# Nanobody substitutions against a tail assembly chaperone

The target is a tail assembly chaperone, shown as: MTDQPVTEAQPGPKYPHVYVQLTGQDGNAFMVMGLVQRALREAGASKEELDAYLAESMSGDYENLLRVAASWVEVG

The starting nanobody, numbered sequentially along its chain, is: QVQLQESGGGLVQAGGSLRLSCAASGRTSSLLITGWFRQAPGKEREFVTAIASTGKLTNYADSVKGRFTISRDNAKNTAYLQMNSLKPEDTAVYYCAGDRDVLGAYLGEYKYWGQGTQVTVSS

In silico complex, binder last:
């Protein structure tokens, strides 16, 4: 048995293999929210998960929107 | 099964103000995002502003930032567009739009549209 170095586990996004590129010229909040919504839907997220994502995204400002996006998917 | 009705358009001198209203009726829980678009004759319809149903996220086209303000009154299911410092270039038919599908709304493909209200800004 090989003993590997252990790094601290960090919470990853709920869908760590779903990637959304947020690079754009104007950083439109509804573009960000819509791209993640579609990516989650295509990955098979449940209606309950999609509703939770949308509610979390709309609960605060733009910085909250970005934080919520990163908690659900990998963002670039 | 959502109906949107704009009101408040009219003729105004440059530098003046107007407030547009967008009243929603029907299954309004289907509206997560409400936006305003405008179209001048011979031009493509363009995005003006949008607001999330919570009122906490807004976005504005660069051409209207600092002059236009979008707001909501959720008790009345109504969105407002306050337009200040109007310019002749703001002359257009203004459309209210709404959707639950945020990606479609980002692409300007809102499911529900009002009939439009004319705003004319004379020099």
């Amino acid at each position: 048995m090989t003993d590997q170095p252990v790094t601290e586990a960090q919470p990853g996004p709920k869908y760590p293999h779903v990637y959304v590129q947020l690079t754009g010229q104007d950083g439109n909040a509804f573009m960000v929210m819509g791209l993640v919504q579609r990516a989650l839907r295509e990955a098979g997220a449940s209606k309950e998960e999609l509703d939770a994502y949308l509610a979390e995204s709309m609960s605060g400002d733009y910085e909250n929107l970005l934080r919520v996006a990163a908690s659900w998917v990998e963002v670039g | 099964q959502v109906q949107l009705q704009e009101s408040g358009g009219g003729l105004v001198q440059a530098g003046g103000s107007l407030r547009l209203s967008c009243a929603a009726s029907g299954r309004t829980s289907s509206l997560l995002i409400t936006g305003w678009f405008r179209q001048a004759p011979g031009k493509e319809r363009e995005f003006v502003t949008a607001i999330a149903s919570t009122g906490k996220l807004t976005n504005y086209a660069d051409s209207v930032k600092g002059r236009f303000t979008i707001s909501r009154d959720n008790a009345k299911n109504t969105a407002y567009l306050q337009m200040n410092s109007l310019k002749p270039e703001d002359t257009a038919v203004y459309y209210c739009a709404g959707d639950r599908d945020v990606l479609g709304a980002y692409l300007g493909e809102y499911k529900y549209w009002g009939q439009g209200t004319q705003v004319t800004v004379s020099s």

All structures and binding outcomes here are computed predictions, and none has been measured.

## 1. Thr58Ser

The binder's Thr58, in CDR2, only grazes target Phe30. What happens when it becomes serine?

The substitution is predicted to be tolerated, with no gain, so the starting design remains the baseline. Ser58 has no steady target contact, and binder Asn59 loses its hydrogen bond to target Asn28. Neither interaction appears to matter much.

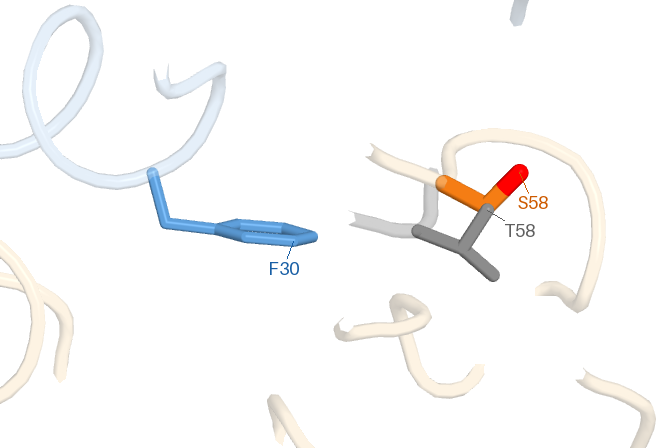
Thr58Ser beside target Phe30, with the old side chain gray, the new one orange and the target blue. The close-ups each come from a single predicted structure, whose polar contacts are dashed; a bond that most other predictions lack is treated as absent in the text.

## 2. Ile33Phe, Ala52Phe and Arg100Asn

Binder Ile33 (CDR1) rests on target Phe30, Ala52 (CDR2) lies against Phe30 and Met58, and Arg100 (CDR3) forms a salt bridge with Asp51. How do two phenylalanines and an asparagine compare?

This mutant ranks about level with the baseline and is not kept. Both rings meet target Phe30, and Phe52 adds target Met33 while keeping Met58, but Asn100 makes no lasting contact. Extra hydrophobic packing may offset the lost salt bridge, although the separate effects are unknown.

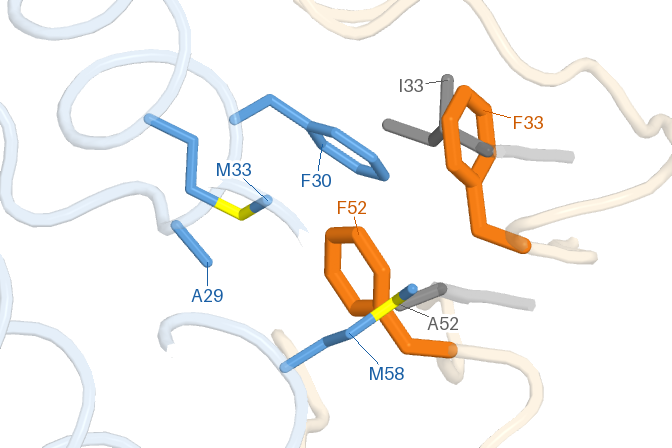
Ala52Phe and Ile33Phe with target Ala29, Phe30, Met33 and Met58.

## 3. Ile51Met

Ile51, in the binder's CDR2, brushes target Phe30. Does methionine change anything?

The computed outcome is essentially unchanged, and Ile51 stays. Met51 is just as marginal to target Phe30, so the longer, more flexible side chain seems to find nothing new to hold.

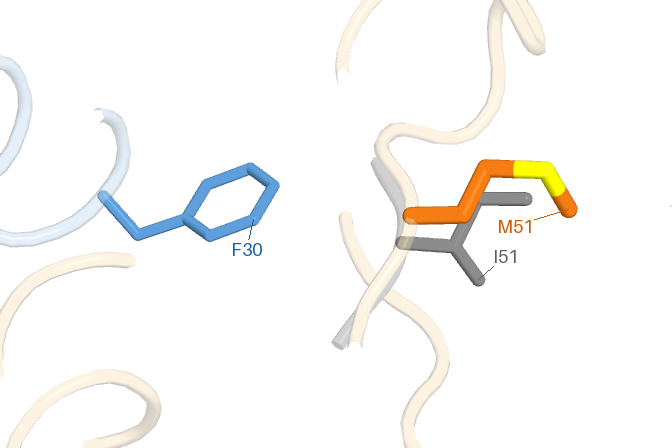
Ile51Met near target Phe30.

## 4. Leu57His

The binder's Leu57, in CDR2, lies against target Phe30 and Asp61. How does histidine fare here?

It is a predicted gain, and this mutant becomes the baseline. His57 keeps both contacts, extends to target Ala29, Met33, Met58 and Leu65, and hydrogen bonds to the backbone of Gly60, although binder Ala50 leaves Phe30. The likely advantage is a flat ring that can pack among nonpolar helix residues while offering a polar nitrogen to the adjoining loop, which leucine cannot do.

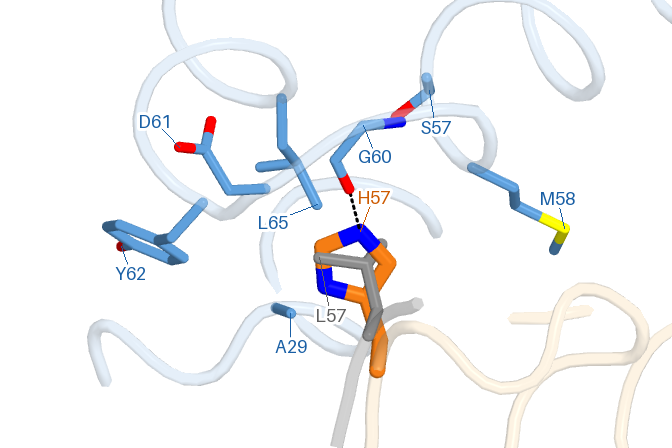
Leu57His among target Ala29, Ser57, Met58, Gly60, Asp61, Tyr62 and Leu65.

## 5. Tyr106Phe

Binder Tyr106, in CDR3, hydrogen bonds to Asp26 in a target loop and packs against Asp26, Asn28, Phe30 and Met31. What follows from removing its hydroxyl?

The substitution is computed to be unfavorable, so tyrosine stays. Phe106 still meets target Asn28, Phe30 and Met31 but loses Asp26 entirely. With the ring preserved, the hydroxyl's bond to the carboxylate is the likely difference.

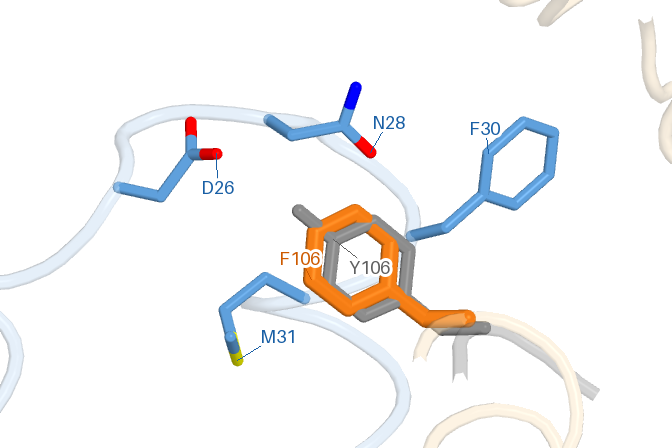
Tyr106Phe with target Asp26, Asn28, Phe30 and Met31.

## 6. Asp101Ser

The binder's Asp101, in CDR3, makes only glancing contact with target Gln37 and Arg41. What does serine do in its place?

The mutant ranks far lower and is dropped. It yields no reliable model of the complex, so its contacts cannot be read. Aspartate's faint contacts do not explain so large an effect; it may help shape CDR3 or complement the positive charge nearby.

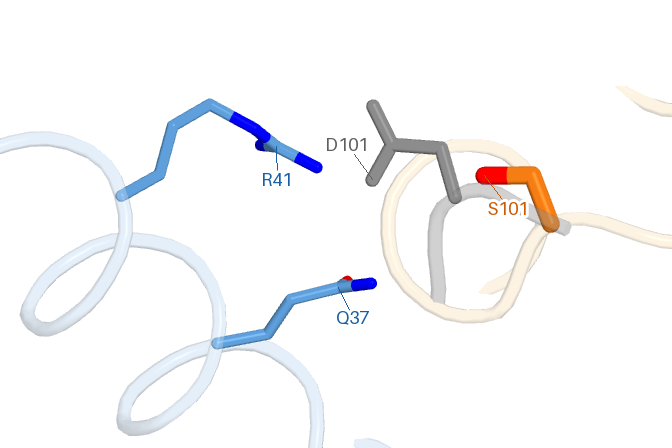
Asp101Ser near target Gln37 and Arg41.

## 7. Arg100Lys

Binder Arg100 forms a salt bridge with target Asp51, hydrogen bonds through its backbone to Gln37, and sits near the like charge of Lys47. How does lysine compare?

The result is a predicted loss, and arginine is retained. Lys100 only skims target Gln37 and Asp51, with neither bond intact. Arginine's reach and broad charged group probably suit this gap better than lysine's. The bridge may still be dispensable in other settings, since mutant 2 holds level without it.

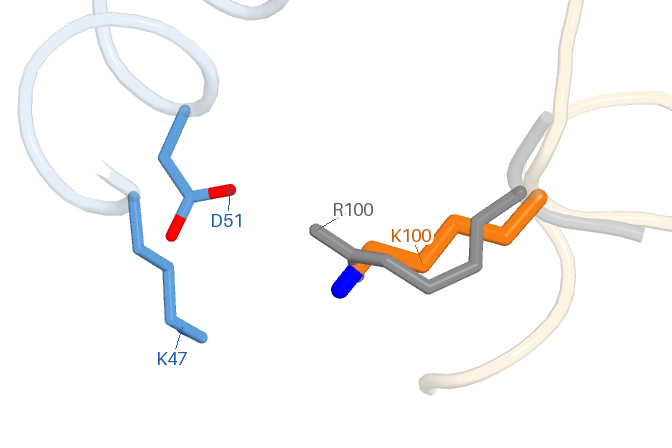
Arg100Lys with target Lys47 and Asp51.

## 8. Ser53His, Val102Pro and Leu103Tyr

In the binder's CDR2, Ser53 grazes target Met58. In CDR3, Val102 lies against target Phe30, Met33, Gly34 and Gln37, with a backbone hydrogen bond to Gln37, while Leu103 covers Gly34, Leu35 and Arg38. What do histidine, proline and tyrosine do together?

The combination is predicted to be advantageous, and all three enter the baseline. His53 remains peripheral, Pro102 trades target Gly34 and Gln37 for Leu54, and Tyr103 covers the same patch as leucine. Binder Ile33 gains target Met58, while binder Lys56 and Asn59 lose their hydrogen bonds. Proline may stiffen the loop, and tyrosine may lie well over the flat helix surface at Gly34, but no single substitution can be credited.

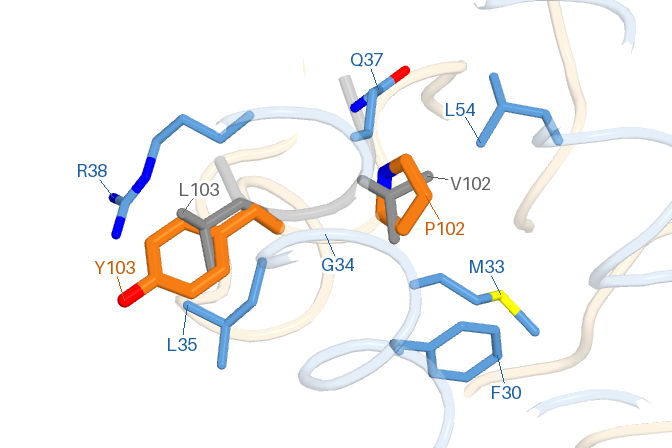
Val102Pro and Leu103Tyr against target Phe30, Met33, Gly34, Leu35, Gln37, Arg38 and Leu54.

## 9. Tyr106Pro

In this baseline, binder Tyr106 bonds to target Asp26 and rests on Asn28, Phe30 and Met31. What is the effect of proline here?

It ranks lower and is not adopted. Pro106 barely reaches target Asn28 and Met31. Binder Lys56 and His57 gain hydrogen bonds to the target backbone and Ala105 meets Phe30, but these apparently cannot replace the aromatic ring and its hydroxyl.

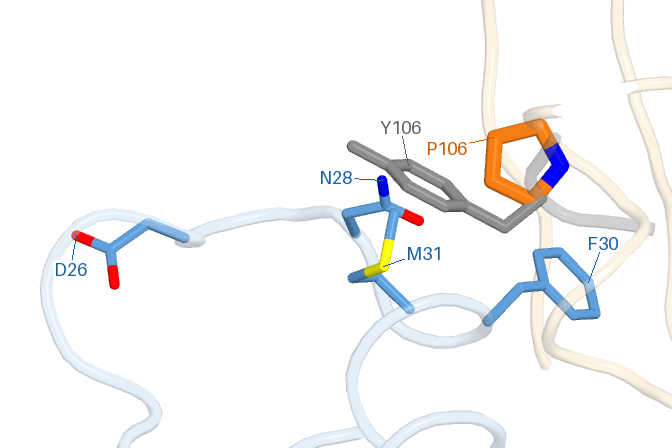
Tyr106Pro with target Asp26, Asn28, Phe30 and Met31.

## 10. Thr54Tyr, Tyr103Met and Tyr106His

Binder Thr54, in CDR2, packs against target Met58 and hydrogen bonds to its backbone. Tyr103 covers target Gly34, Leu35 and Arg38, and Tyr106 spans Asp26, Asn28, Phe30 and Met31. How does this triple mutant rank?

Far lower, so the baseline stands. Tyr54 loses the hydrogen bond and hardly meets target Met58, Met103 gives up Arg38, and His106 keeps only Phe30 and Met31. Binder His57 also comes off Phe30. Poorer fit in both loops probably adds up, though each substitution's share is unknown.

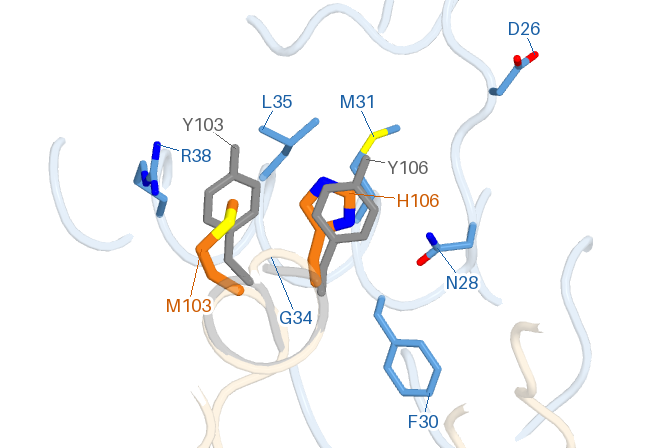
Tyr103Met and Tyr106His with target Asp26, Asn28, Phe30, Met31, Gly34, Leu35 and Arg38.

## 11. Ile51Thr, Asp101Tyr and Tyr103His

Binder Ile51 and Asp101 lightly touch target Phe30 and Gln37, respectively, while Tyr103 lies over Gly34, Leu35 and Arg38. What happens with threonine, tyrosine and histidine in their places?

The set is predicted to be severely damaging and is discarded. Thr51 stays marginal and Tyr101 packs against target Gln37 and Leu54, but His103 has no stable contact. Binder Tyr106 also loses Phe30 and its bond to Asp26. Small gains in CDR2 seem outweighed by a displaced CDR3, though the cause is not isolated.

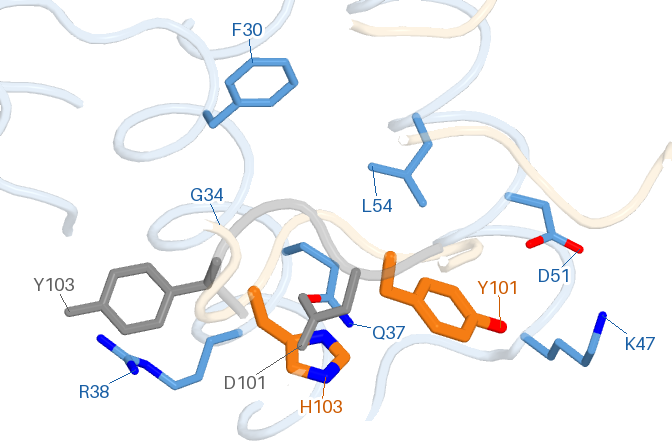
Tyr103His and Asp101Tyr with target Phe30, Gly34, Gln37, Arg38 and Leu54.

## 12. Asp101His, Tyr103Asp and Tyr106Thr

The binder's Asp101 brushes target Gln37, Tyr103 covers Gly34, Leu35 and Arg38, and Tyr106 links Asp26 with Asn28, Phe30 and Met31. How do three polar replacements fare?

They bring a large predicted loss, and none is kept. His101 hydrogen bonds to target Gln37, and Asp103 forms a salt bridge with Arg41 but retains only Gly34 of its old patch. Thr106 disengages, and binder His57 loses target Met33. The new polar bonds seem a poor exchange for the tyrosines' packing, and losing Asp101 may contribute.

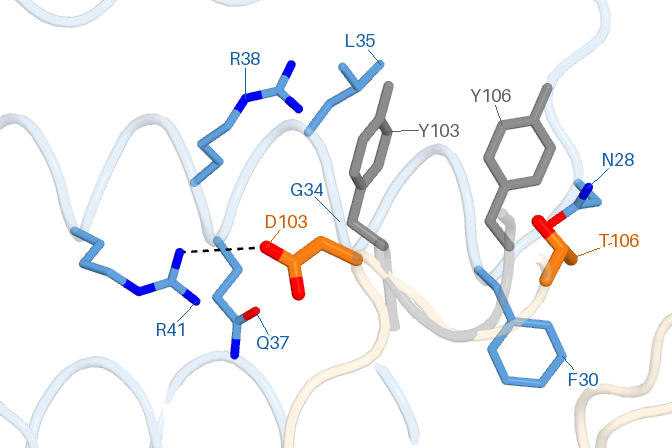
Tyr103Asp and Tyr106Thr with target Asn28, Phe30, Gly34, Leu35, Arg38 and Arg41.

## 13. Leu107Gly

Binder Leu107, in CDR3, has no consistent contact with the target. What comes of removing its side chain?

The substitution is computed to be unfavorable, so leucine remains. Gly107 makes no steady contact either, while binder His57 loses target Met33 and gains a bond to the backbone of Ser57. These contacts give no clear explanation; glycine may loosen the loop next to Tyr106.

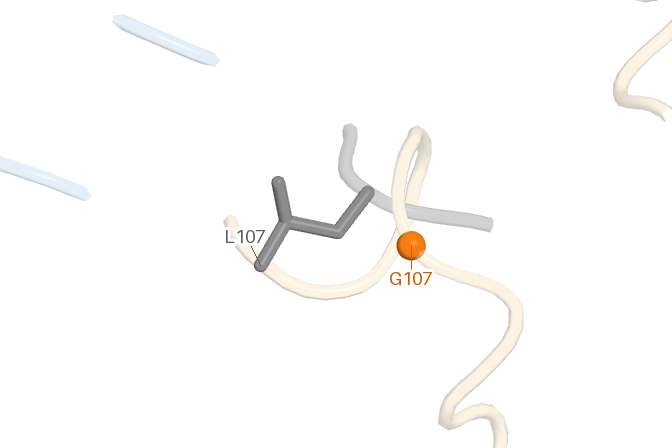
Leu107Gly, with no target residue close enough to be drawn.

## 14. Ile51Thr

The binder's Ile51 still only skims target Phe30. How does threonine do on its own?

This mutant ranks higher and becomes the baseline. Thr51 is no more engaged than isoleucine, but binder Ala52 now packs against target Met58, and His57 bonds to the backbone of target Ser57. The effect looks indirect: a smaller side chain may let CDR2 settle in a way that isoleucine and methionine do not. Mutant 11 shows how other substitutions can mask such a benefit.

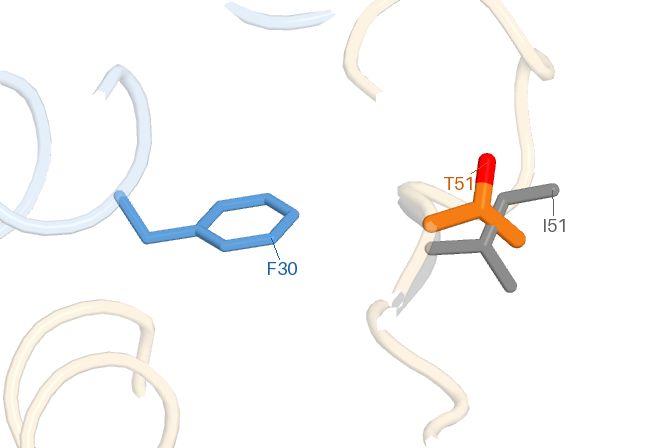
Ile51Thr near target Phe30.

## 15. Tyr106Pro

With Thr51 in place, binder Tyr106 hydrogen bonds to target Asp26 and lies against Asp26, Asn28, Phe30 and Met31. How does proline fare in this setting?

It is computed to be strongly unfavorable, and tyrosine stays. Pro106 merely grazes target Asn28 and Phe30. Binder Ala50 and Asn59 move onto Phe30 as Ala52 leaves it, and Pro102 reaches target Met58. As in mutant 9, rearrangement elsewhere does not appear to make up for the missing tyrosine.

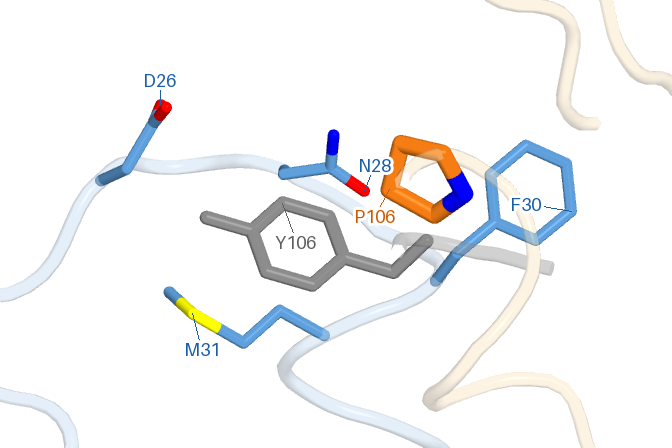
Tyr106Pro beside target Asp26, Asn28, Phe30 and Met31.

## 16. His57Leu, Tyr106Pro and Leu107Gly

Binder His57 sits among target Ala29, Phe30, Met33, Met58, Asp61 and Leu65, bonding to the backbone of Ser57 and Gly60. Tyr106 holds target Asp26, Asn28, Phe30 and Met31, and Leu107 has no steady partner. What results from replacing all three?

The outcome is a predicted loss, leaving the baseline unchanged. Leu57 keeps only target Ala29, Phe30 and Asp61, without the hydrogen bonds. Pro106 just brushes target Arg38, Gly107 stays unengaged, and binder Pro102 loses its packing, so both loops appear less well seated. The drop is smaller than for Tyr106Pro alone in mutant 15, which suggests the effects do not simply add.

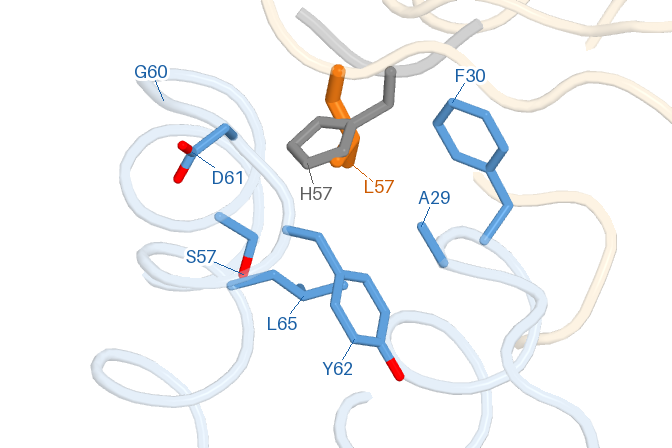
His57Leu among target Ala29, Phe30, Ser57, Gly60, Asp61, Tyr62 and Leu65.

## 17. Ile33Thr

The binder's Ile33, in CDR1, rests on target Phe30 and Met58. What does threonine do here?

It is predicted to be highly damaging and is not kept. Thr33 retains target Phe30 but loses Met58, and binder His57 slips off Phe30. A smaller, polar side chain probably underfills this hydrophobic spot, consistent with phenylalanine being tolerated as part of mutant 2.

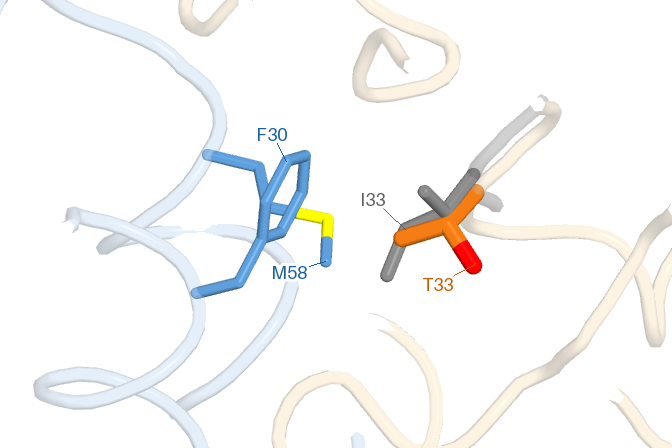
Ile33Thr with target Phe30 and Met58.

## The final design and what the target wants

The best design overall is mutant 14, which carries Ile51Thr, Ser53His, Leu57His, Val102Pro and Leu103Tyr. It ranks far higher than the start, and its interface is predicted with confidence.

Its sequence is: QVQLQESGGGLVQAGGSLRLSCAASGRTSSLLITGWFRQAPGKEREFVTATAHTGKHTNYADSVKGRFTISRDNAKNTAYLQMNSLKPEDTAVYYCAGDRDPYGAYLGEYKYWGQGTQVTVSS

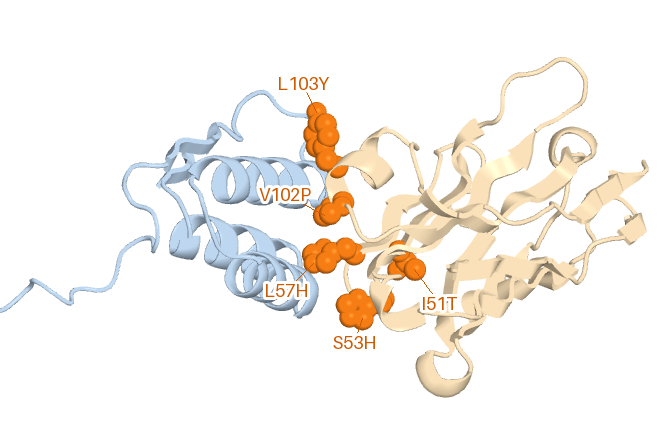
The final complex, with the target pale blue, the binder pale orange and side chains that differ from the start as orange spheres.

The predictions favor nonpolar cover over the target's helical patch of Phe30, Met33, Leu54 and Met58, supplied by binder Leu32, Ile33, Ala52 and Pro102. Binder position 33 appears to need a substantial hydrophobic side chain. Histidine at binder 57 and tyrosine at 106 each combine ring packing with hydrogen bonding, the first to the target backbone at Ser57 and Gly60, the second to target Asp26. Tyr103 covers target Met31, Gly34 and Leu35, though its benefit is seen only together with His53 and Pro102.

Around this core, the predictions favor binder Arg100 paired with target Asp51, Asp101 hydrogen bonded to target Gln37, and Thr54 on the backbone of target Met58. Threonine at binder 51 and leucine at 107 seem to help indirectly, by supporting their loops.

The computed results argue against replacing binder Tyr106, even with phenylalanine, and against Thr33, Lys100, Ser101 or Gly107. They also disfavor combinations that give up aromatic packing for new polar bonds, and they caution against assuming that a residue with little target contact is free to change.